# Mutations in a minibinder against ApaG

The target is the ApaG protein from Shewanella, modelled with this sequence: MSFPIDSIKIKVESHFLAQQSSLLEGKYVFSYTVTIVNLSDINVTLKSRHWIITDANGAESQVKGPGVVGETPTIAPNNAYQYTSGTVFETPVGFMHGRYTMESGLGETFEASIPSFRLAMPGVMQ

The starting binder has 66 residues: RKTKEELFEEMVERASEFREELRKIAEALGIDPDVPFVMRLNFNPDGDDGDPFYSITVELRPFELN

A model of the two together, with the target as the first chain:
């Protein structure tokens, strides 16, 4: 039996945090808010995350870990889970993408892709 | 009847609207409006008598990286 991965929808919104940033020190702080919607008829549990993070110089880093924001949420059918986390770049523009490892209520493990998104200080055109 | 994409966009819109109201409340109370939170939005499209409804659970969390 195969879980319909397309029923897990993910959207990310980012915001530049000017008060926490220091352009003099090359510190560009952003928040990103992830919304995960389960449009299937089965519970899913977020088990782990894997982020691929690229700055404007092309430097890449990765983050892997259990859960998100200290928990492994279970998202029921037609429910959404939203959380906010932050990231720090040394450039005013960067990109993130990745995946969540998830487990269905029937025990199947699968990966849900996190769409690439741009994080940019206001006024940066690229 | 809504498609899965339309339900997704509606749920994201509702969550965004609620997040903005939380920011306004935090500002009014003198709390940092950028305090991160976790929100669970429960949407029942087949609610009582076919009326959909939402319920929302919110928890404030320390700011954490990645």
């Amino acid at each position: 039996m195969s879980f319909p991965i397309d029923s897990i929808k993910i959207k990310v919104e980012s915001h530049f945090l000017a008060q926490q940033s220091s352009l003099l020190e090359g510190k560009y702080v952003f928040s990103y808010t992830v919304t995960i919607v389960n449009l299937s008829d089965i519970n899913v549990t977020l088990k782990s995350r894997h982020w691929i993070i690229t700055d404007a110089n092309g430097a890449e880093s990765q983050v892997k870990g259990p859960g998100v924001v200290g928990e492994t949420p279970t998202i029921a059918p037609n429910n959404a889970y939203q959380y906010t986390s932050g990231t720090v770049f040394e450039t005013p523009v960067g990109f993130m993408h990745g995946r969540y490892t998830m487990e269905s209520g029937l025990g199947e493990t699968f990966e849900a892709s996190i769409p690439s998104f741009r994080l940019a200080m206001p006024g940066v055109m690229q | 009847r809504k498609t899965k994409e339309e339900l997704f966009e509606e749920m994201v819109e509702r969550a965004s609207e609620f997040r903005e109201e939380l920011r306004k409340i935090a500002e009014a109370l003198g709390i940092d409006p950028d305090v991160p939170f976790v929100m669970r939005l429960n949407f029942n499209p087949d609610g009582d008598d076919g009326d959909p409804f939402y319920s929302i659970t919110v928890e404030l969390r320390p700011f954490e990286l990645n």

The site lies mostly on the target's β-strands. In the starting design, the binder's first strand pairs with the target backbone from N78 to T84. Its first helix lays F8, M11 and V12 over a patch that includes target K11, T35 and V37, with salt bridges to target K9 and E13 alongside. Its tail, residues 63 to 66, runs along target S85 to V88.

All structures and outcomes here come from computation, so a better variant is one with a better predicted interface, and no affinity is measured. Each variant is built on the best design so far, called the reference, and compared with it. Mutations are always in the binder.

## S to T at position 16 and N to H at position 66

The variant with S to T at position 16 and N to H at position 66 scores above the starting design. In the helix, S16 has no lasting contact, and T16 only grazes target E13. At the end of the tail, H66 keeps the hydrogen bonds that N66 makes to target R49, S85, G86 and T87, and extends its packing from target V63 to I53 and T87.

Elsewhere, binder L7 now meets target L39, and binder F63 meets target V29. A histidine ring plausibly suits the tail's partly nonpolar surroundings, offering more surface while remaining polar, but neither mutation is tested alone. Both are carried forward.

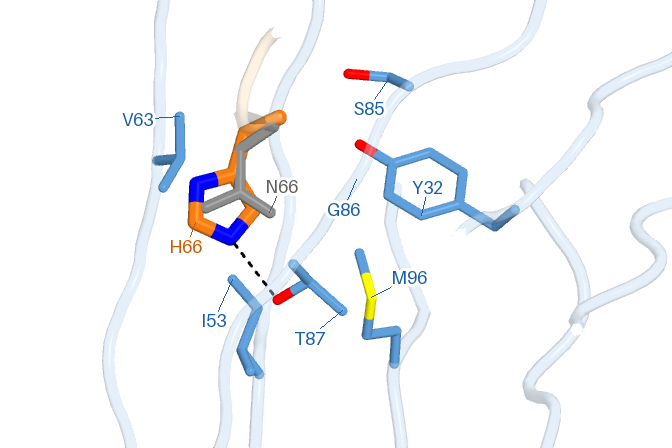
N to H at position 66 near target I53, V63 and T87, with the old side chain in gray, the new one in orange and target residues in blue. These views use one predicted model apiece and draw its polar contacts as dashes; the text follows the consensus of the predictions, so the two can differ.

## V to L at position 38

Computed binding goes down with V to L at position 38. V38, in the binder's first strand, rests against target Y81. The longer leucine keeps that contact and also reaches target E71. Putting a nonpolar group beside a carboxylate may bring little benefit, and leucine generally favors a strand less than β-branched valine does. The reference keeps V38.

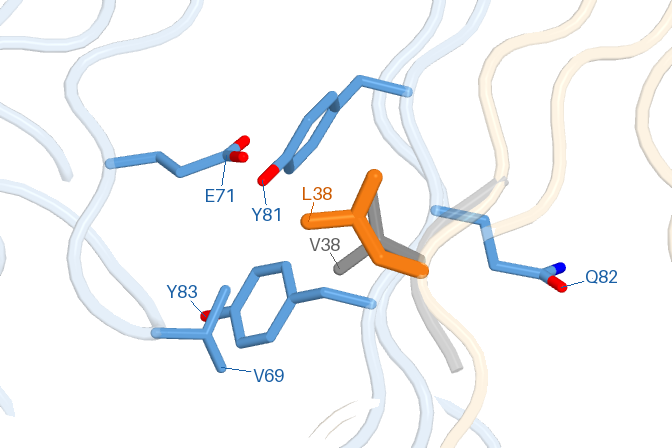
V to L at position 38, with target E71, Y81 and Y83.

## R to I at position 19

Changing R to I at position 19 gives a variant that ranks worse. From the helix, R19 forms a salt bridge with target E13 and a hydrogen bond to target Q82. Isoleucine's short, uncharged side chain can supply neither, which is a likely reason for the drop. The variant cannot be placed reliably on the target, so its own contacts are unknown. R19 stays.

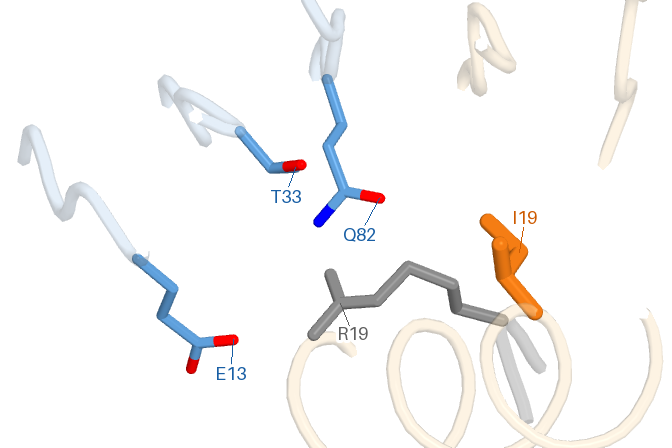
R to I at position 19, with target E13, T33 and Q82.

## M to I at position 39

With M to I at position 39, the design ranks better than the reference. M39 lies in the first strand, where it shares a backbone hydrogen bond with target Q82 and packs against that residue. I39 keeps the hydrogen bond and gives up the packing, while binder F43 gains a contact with target N78.

These contacts offer no clear explanation. One possibility is that isoleucine, which is β-branched and less flexible than methionine, steadies the strand in the shape needed for pairing. I39 joins the reference.

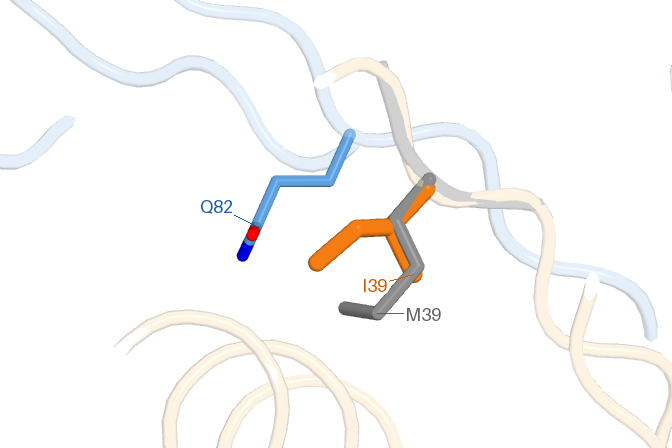
M to I at position 39, beside target Q82.

## A to Q at position 15 and F to R at position 63

Together, A to Q at position 15 and F to R at position 63 score far below the reference. Before the change, A15 in the helix sits against target Q82, and the ring of F63 lies on target L17 and G86. Afterward, the prediction is too uncertain to assign contacts.

Glutamine may crowd the space that alanine occupies, and arginine puts a flexible, charged side chain where a flat ring covers nonpolar surface. Either or both could be responsible, and neither is kept.

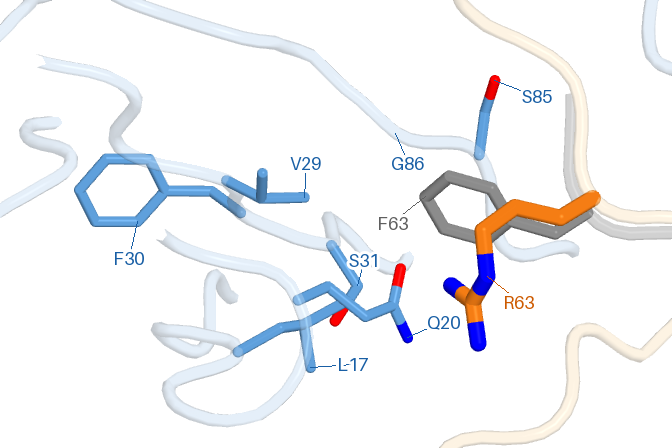
F to R at position 63, with target L17, V29, S31 and G86.

## L to F at position 65

The mutation L to F at position 65 ranks worse than the reference. L65, in the tail, lies along target G86, T87 and V88. Phenylalanine touches the same residues and adds target V29, while binder F63 picks up target S85. The contacts do not account for the decline, which shows that a larger footprint need not rank better. The reference is unchanged.

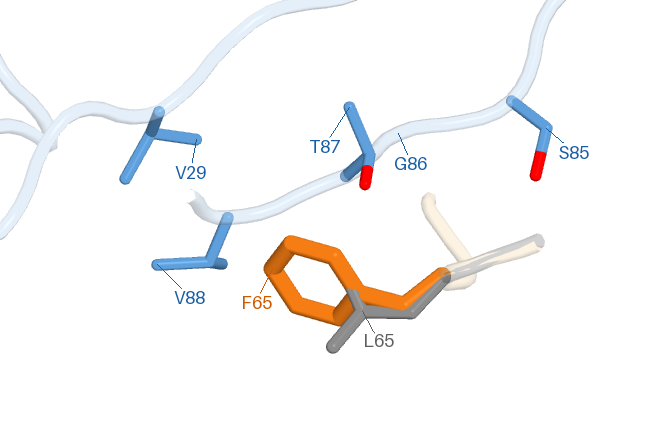
L to F at position 65, with target V29, G86, T87 and V88.

## P to T at position 36

For P to T at position 36, computed binding goes up. Both residues pack against target T84 from the early part of the binder's first strand. The new contacts appear elsewhere: binder R40 makes a hydrogen bond to the backbone of target T74, and binder F63 touches target S85.

Proline restricts the backbone and has no amide hydrogen, whereas threonine is well suited to a β-sheet. The change may therefore let the strand settle more comfortably against the target. T36 is carried forward.

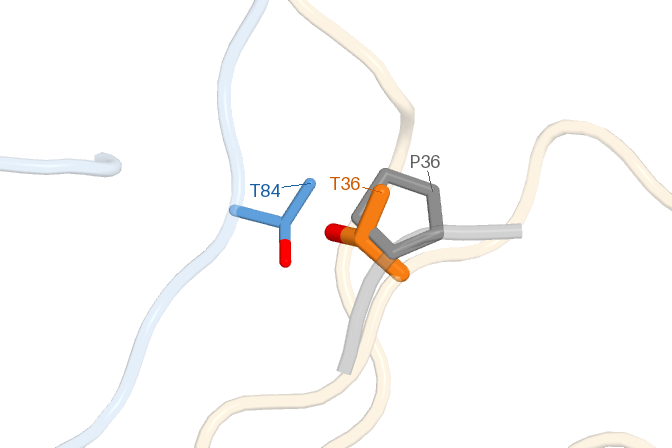
P to T at position 36, beside target T84.

## A to V at position 15 and I to F at position 39

A variant combining A to V at position 15 with I to F at position 39 ranks far worse. In the reference, A15 only brushes target Q82, and I39 binds it through the backbone. Both larger side chains now press on Q82. The backbone bond survives, but hydrogen bonds from binder T16 to target Q82 and from binder R40 to target T74 disappear.

Crowding around Q82 from both helix and strand is a reasonable reading, though the share of each mutation is unknown. A15 and I39 remain.

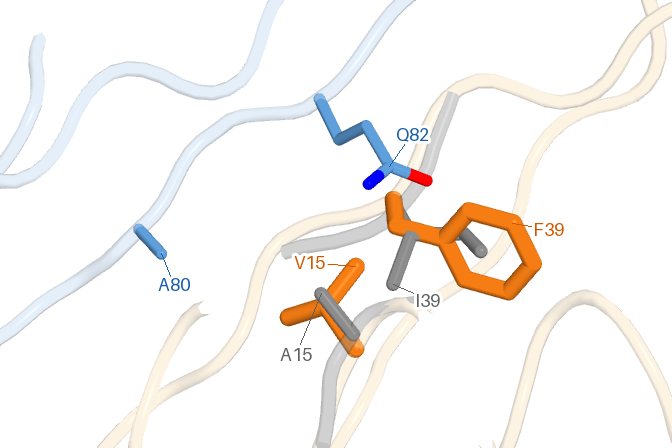
I to F at position 39 and A to V at position 15, with target A80 and Q82.

## E to D at position 5, R to L at position 61, E to T at position 64 and L to F at position 65

This variant carries E to D at position 5, R to L at position 61, E to T at position 64 and L to F at position 65, and it scores above the reference. In the helix, D5 preserves the salt bridge with target K9. In the second strand, L61 trades arginine's salt bridge with target E71 for nonpolar packing on target V69. In the tail, T64 keeps the backbone-mediated hydrogen bonds to target S85 and G86, and F65 again adds target V29.

Other contacts shift too. Binder E9 gains a salt bridge with target K11, binder L41 packs against target A80, and binder Y54 bonds to the backbone of target N78. Meanwhile, binder R40 loses its salt bridge with target E71, and binder M11 and N42 stop packing on target N78 and N79, respectively.

Since F65 alone ranks worse on an earlier reference, it may be helpful only in this setting, or its cost may be outweighed by its companions. No single mutation can take the credit, and all four enter the reference.

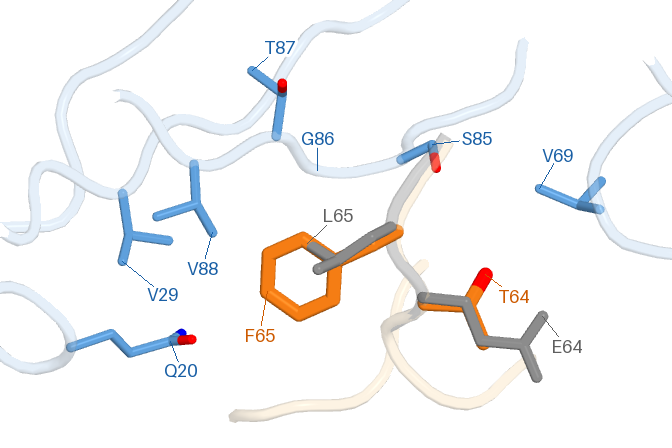
L to F at position 65 and E to T at position 64, with target V29 and S85 to V88.

## E to P at position 59 and L to F at position 61

Computed binding goes down sharply with E to P at position 59 and L to F at position 61. Both sit in the second strand, where E59 is close to the similarly charged target E71 and L61 contacts target V69. The variant has no dependable placement on the target.

Removing a charge repulsion should in principle help, but proline can break a strand's hydrogen bonding, and phenylalanine may be too bulky beside V69. These effects cannot be separated here, and both mutations are dropped.

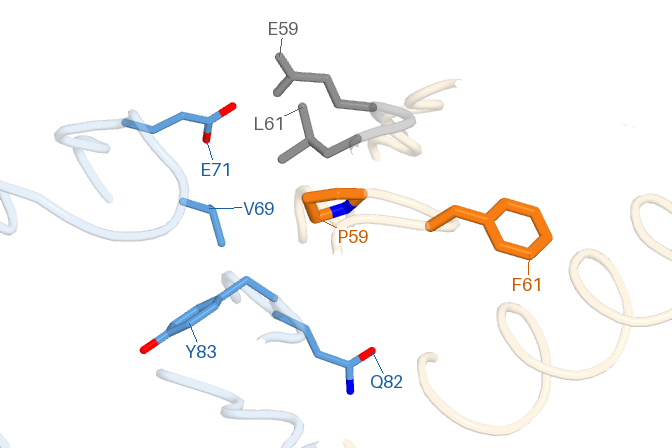
E to P at position 59 and L to F at position 61 near target V69 and E71, with the variant laid onto the reference's pose.

## V to W at position 12 and F to I at position 63

The pair V to W at position 12 and F to I at position 63 ranks far worse. In the reference, V12 fits between the helix and target K11 and T35, while F63 covers target L17, S31, S85 and G86. Where the new side chains would sit is uncertain.

Tryptophan may be too large to fit beneath the helix, and isoleucine lacks the flat face that a ring can lay over a glycine. The reference retains V12 and F63.

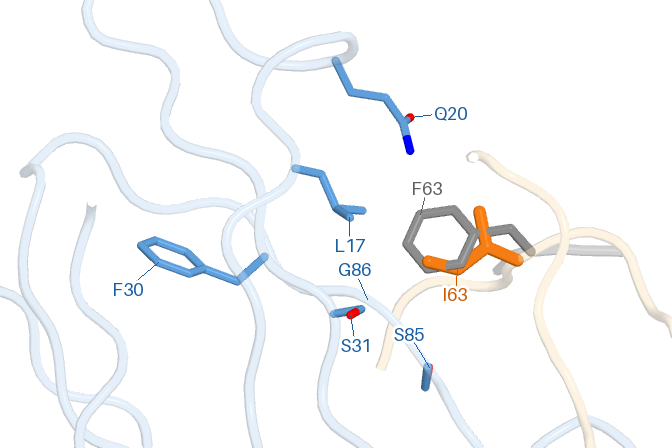
F to I at position 63, with target L17, S31, S85 and G86.

## K to Q at position 4 and L to N at position 41

With K to Q at position 4 and L to N at position 41, the variant scores far below the reference. The direct contacts change little: Q4 in the helix still touches target L39, and N41 still pairs with and packs against target A80. However, binder F43 and Y54 lose their packing and hydrogen bond, respectively, with target N78. Binder R40 exchanges its hydrogen bond to target T74 for a salt bridge with target E71.

Asparagine is polar and a poor strand former, so it may unsettle this stretch, although a contribution from Q4 cannot be excluded. Neither mutation is retained.

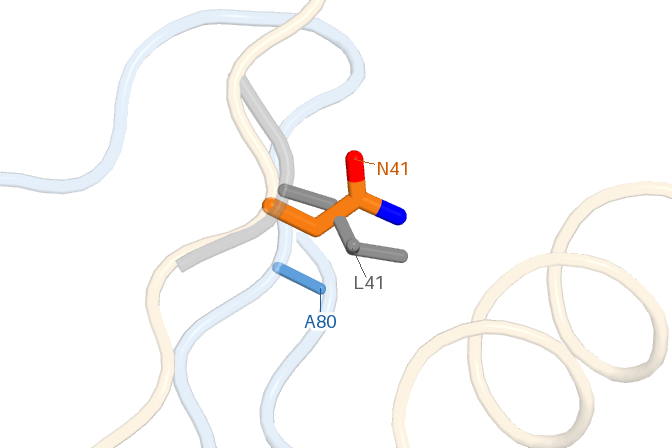
L to N at position 41, beside target A80.

## T to L at position 36 and F to S at position 63

Introducing T to L at position 36 and F to S at position 63 sends computed binding far down. L36 contacts target T84 just as threonine does. S63, by contrast, holds no stable contact, giving up the ring's packing on target L17, S31, S85 and G86. Contacts around target N78 to A80 also rearrange, with both gains and losses.

Loss of the ring is the most visible explanation, but leucine may also suit the strand less well. T36 and F63 stay in place.

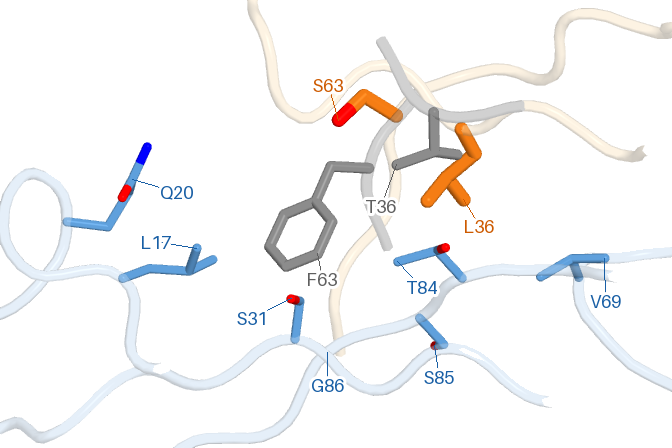
F to S at position 63 and T to L at position 36, with target L17, S31, T84 and G86.

## E to A at position 27

The variant with E to A at position 27 ranks about level with the reference. Neither residue makes a persistent contact with the target, and both are comfortable in a helix, which is consistent with the lack of change. The reference keeps E27.

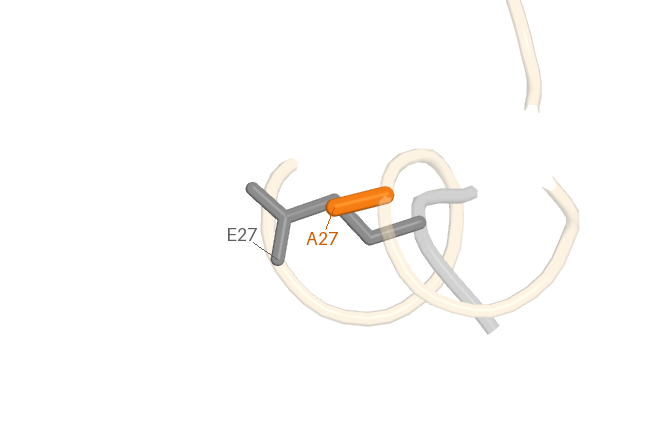
E to A at position 27, with no target residue near enough to draw.

## D to K at position 48

Swapping D to K at position 48 scores below the reference. This loop position has no regular contact with the target in either form. Binder N42 gains a hydrogen bond to target N79, and binder Y54 loses its bond to target N78. The charge reversal may act indirectly through the loop's shape, but the contacts leave the cause open. D48 is retained.

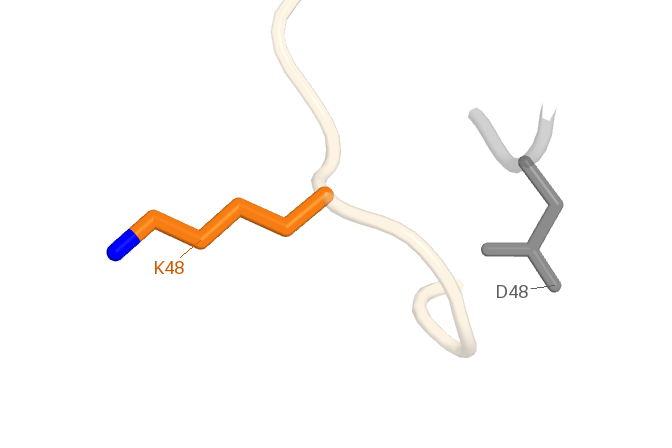
D to K at position 48, with the old binder laid onto the new pose and no target residue near enough to draw.

## A to L at position 26

After A to L at position 26, the design ranks worse. Neither side chain engages the target from this part of the helix. Even so, binder F43 and Y54 lose contacts with target N78, while binder N42 gains packing on target N79. The extra bulk may disturb the binder's own fold, although nothing here shows that directly. A26 stays.

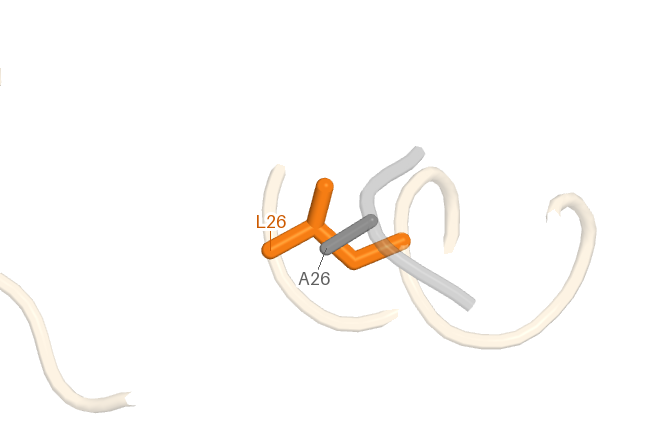
A to L at position 26, with no target residue close enough to show.

## The final design

The best design overall is the reference formed by the variant with four mutations. Relative to the start it carries D5, T16, T36, I39, L61, T64, F65 and H66. It ranks far better than the starting design, and its interface is predicted with confidence.

Its sequence is: RKTKDELFEEMVERATEFREELRKIAEALGIDPDVTFVIRLNFNPDGDDGDPFYSITVELLPFTFH

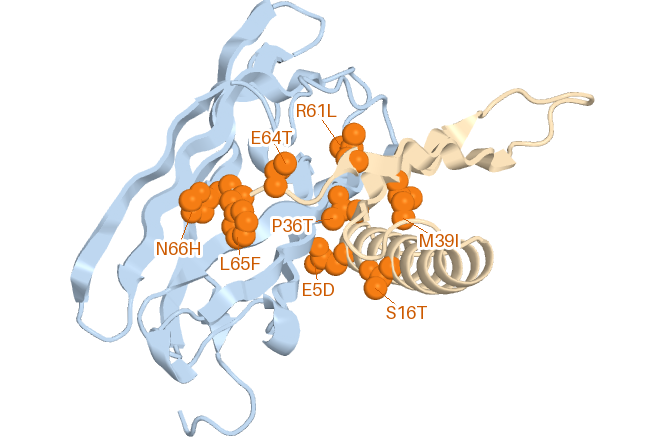
The whole final complex, with the target in pale blue, the binder in pale orange and side chains that differ from the start as orange spheres.

## What ApaG wants from a binder

The predictions favor a binder strand that pairs with the target backbone around A80 and Q82. Single mutations support β-branched residues along it: threonine over proline at position 36, valine over leucine at 38, and isoleucine over methionine at 39. Binder L41, F43 and Y54 extend the interface to target N78 to A80.

On the helix, the favored designs keep nonpolar F8, M11 and V12 against the target's sheet, acidic residues facing target K9 and K11, and a small alanine at position 15 near target Q82. Arginine is preferred to isoleucine at position 19, although R19 is not among the final design's contacts.

In the tail, the predictions favor backbone hydrogen bonds to target S85 and G86, with an aromatic ring at position 63. Every variant replacing F63 ranks far worse, though each carries another mutation. Binder L61, F65 and H66 pack against nonpolar target residues, but they appear in improved designs only as part of combinations.

The changes to avoid, by these predictions, are added bulk around target Q82 or at binder position 12, and poor strand formers at binder positions 41 and 59, all inferred from paired mutations. Positions away from the interface also need care, since mutations at 26 and 48 lower computed binding without any steady contact with the target.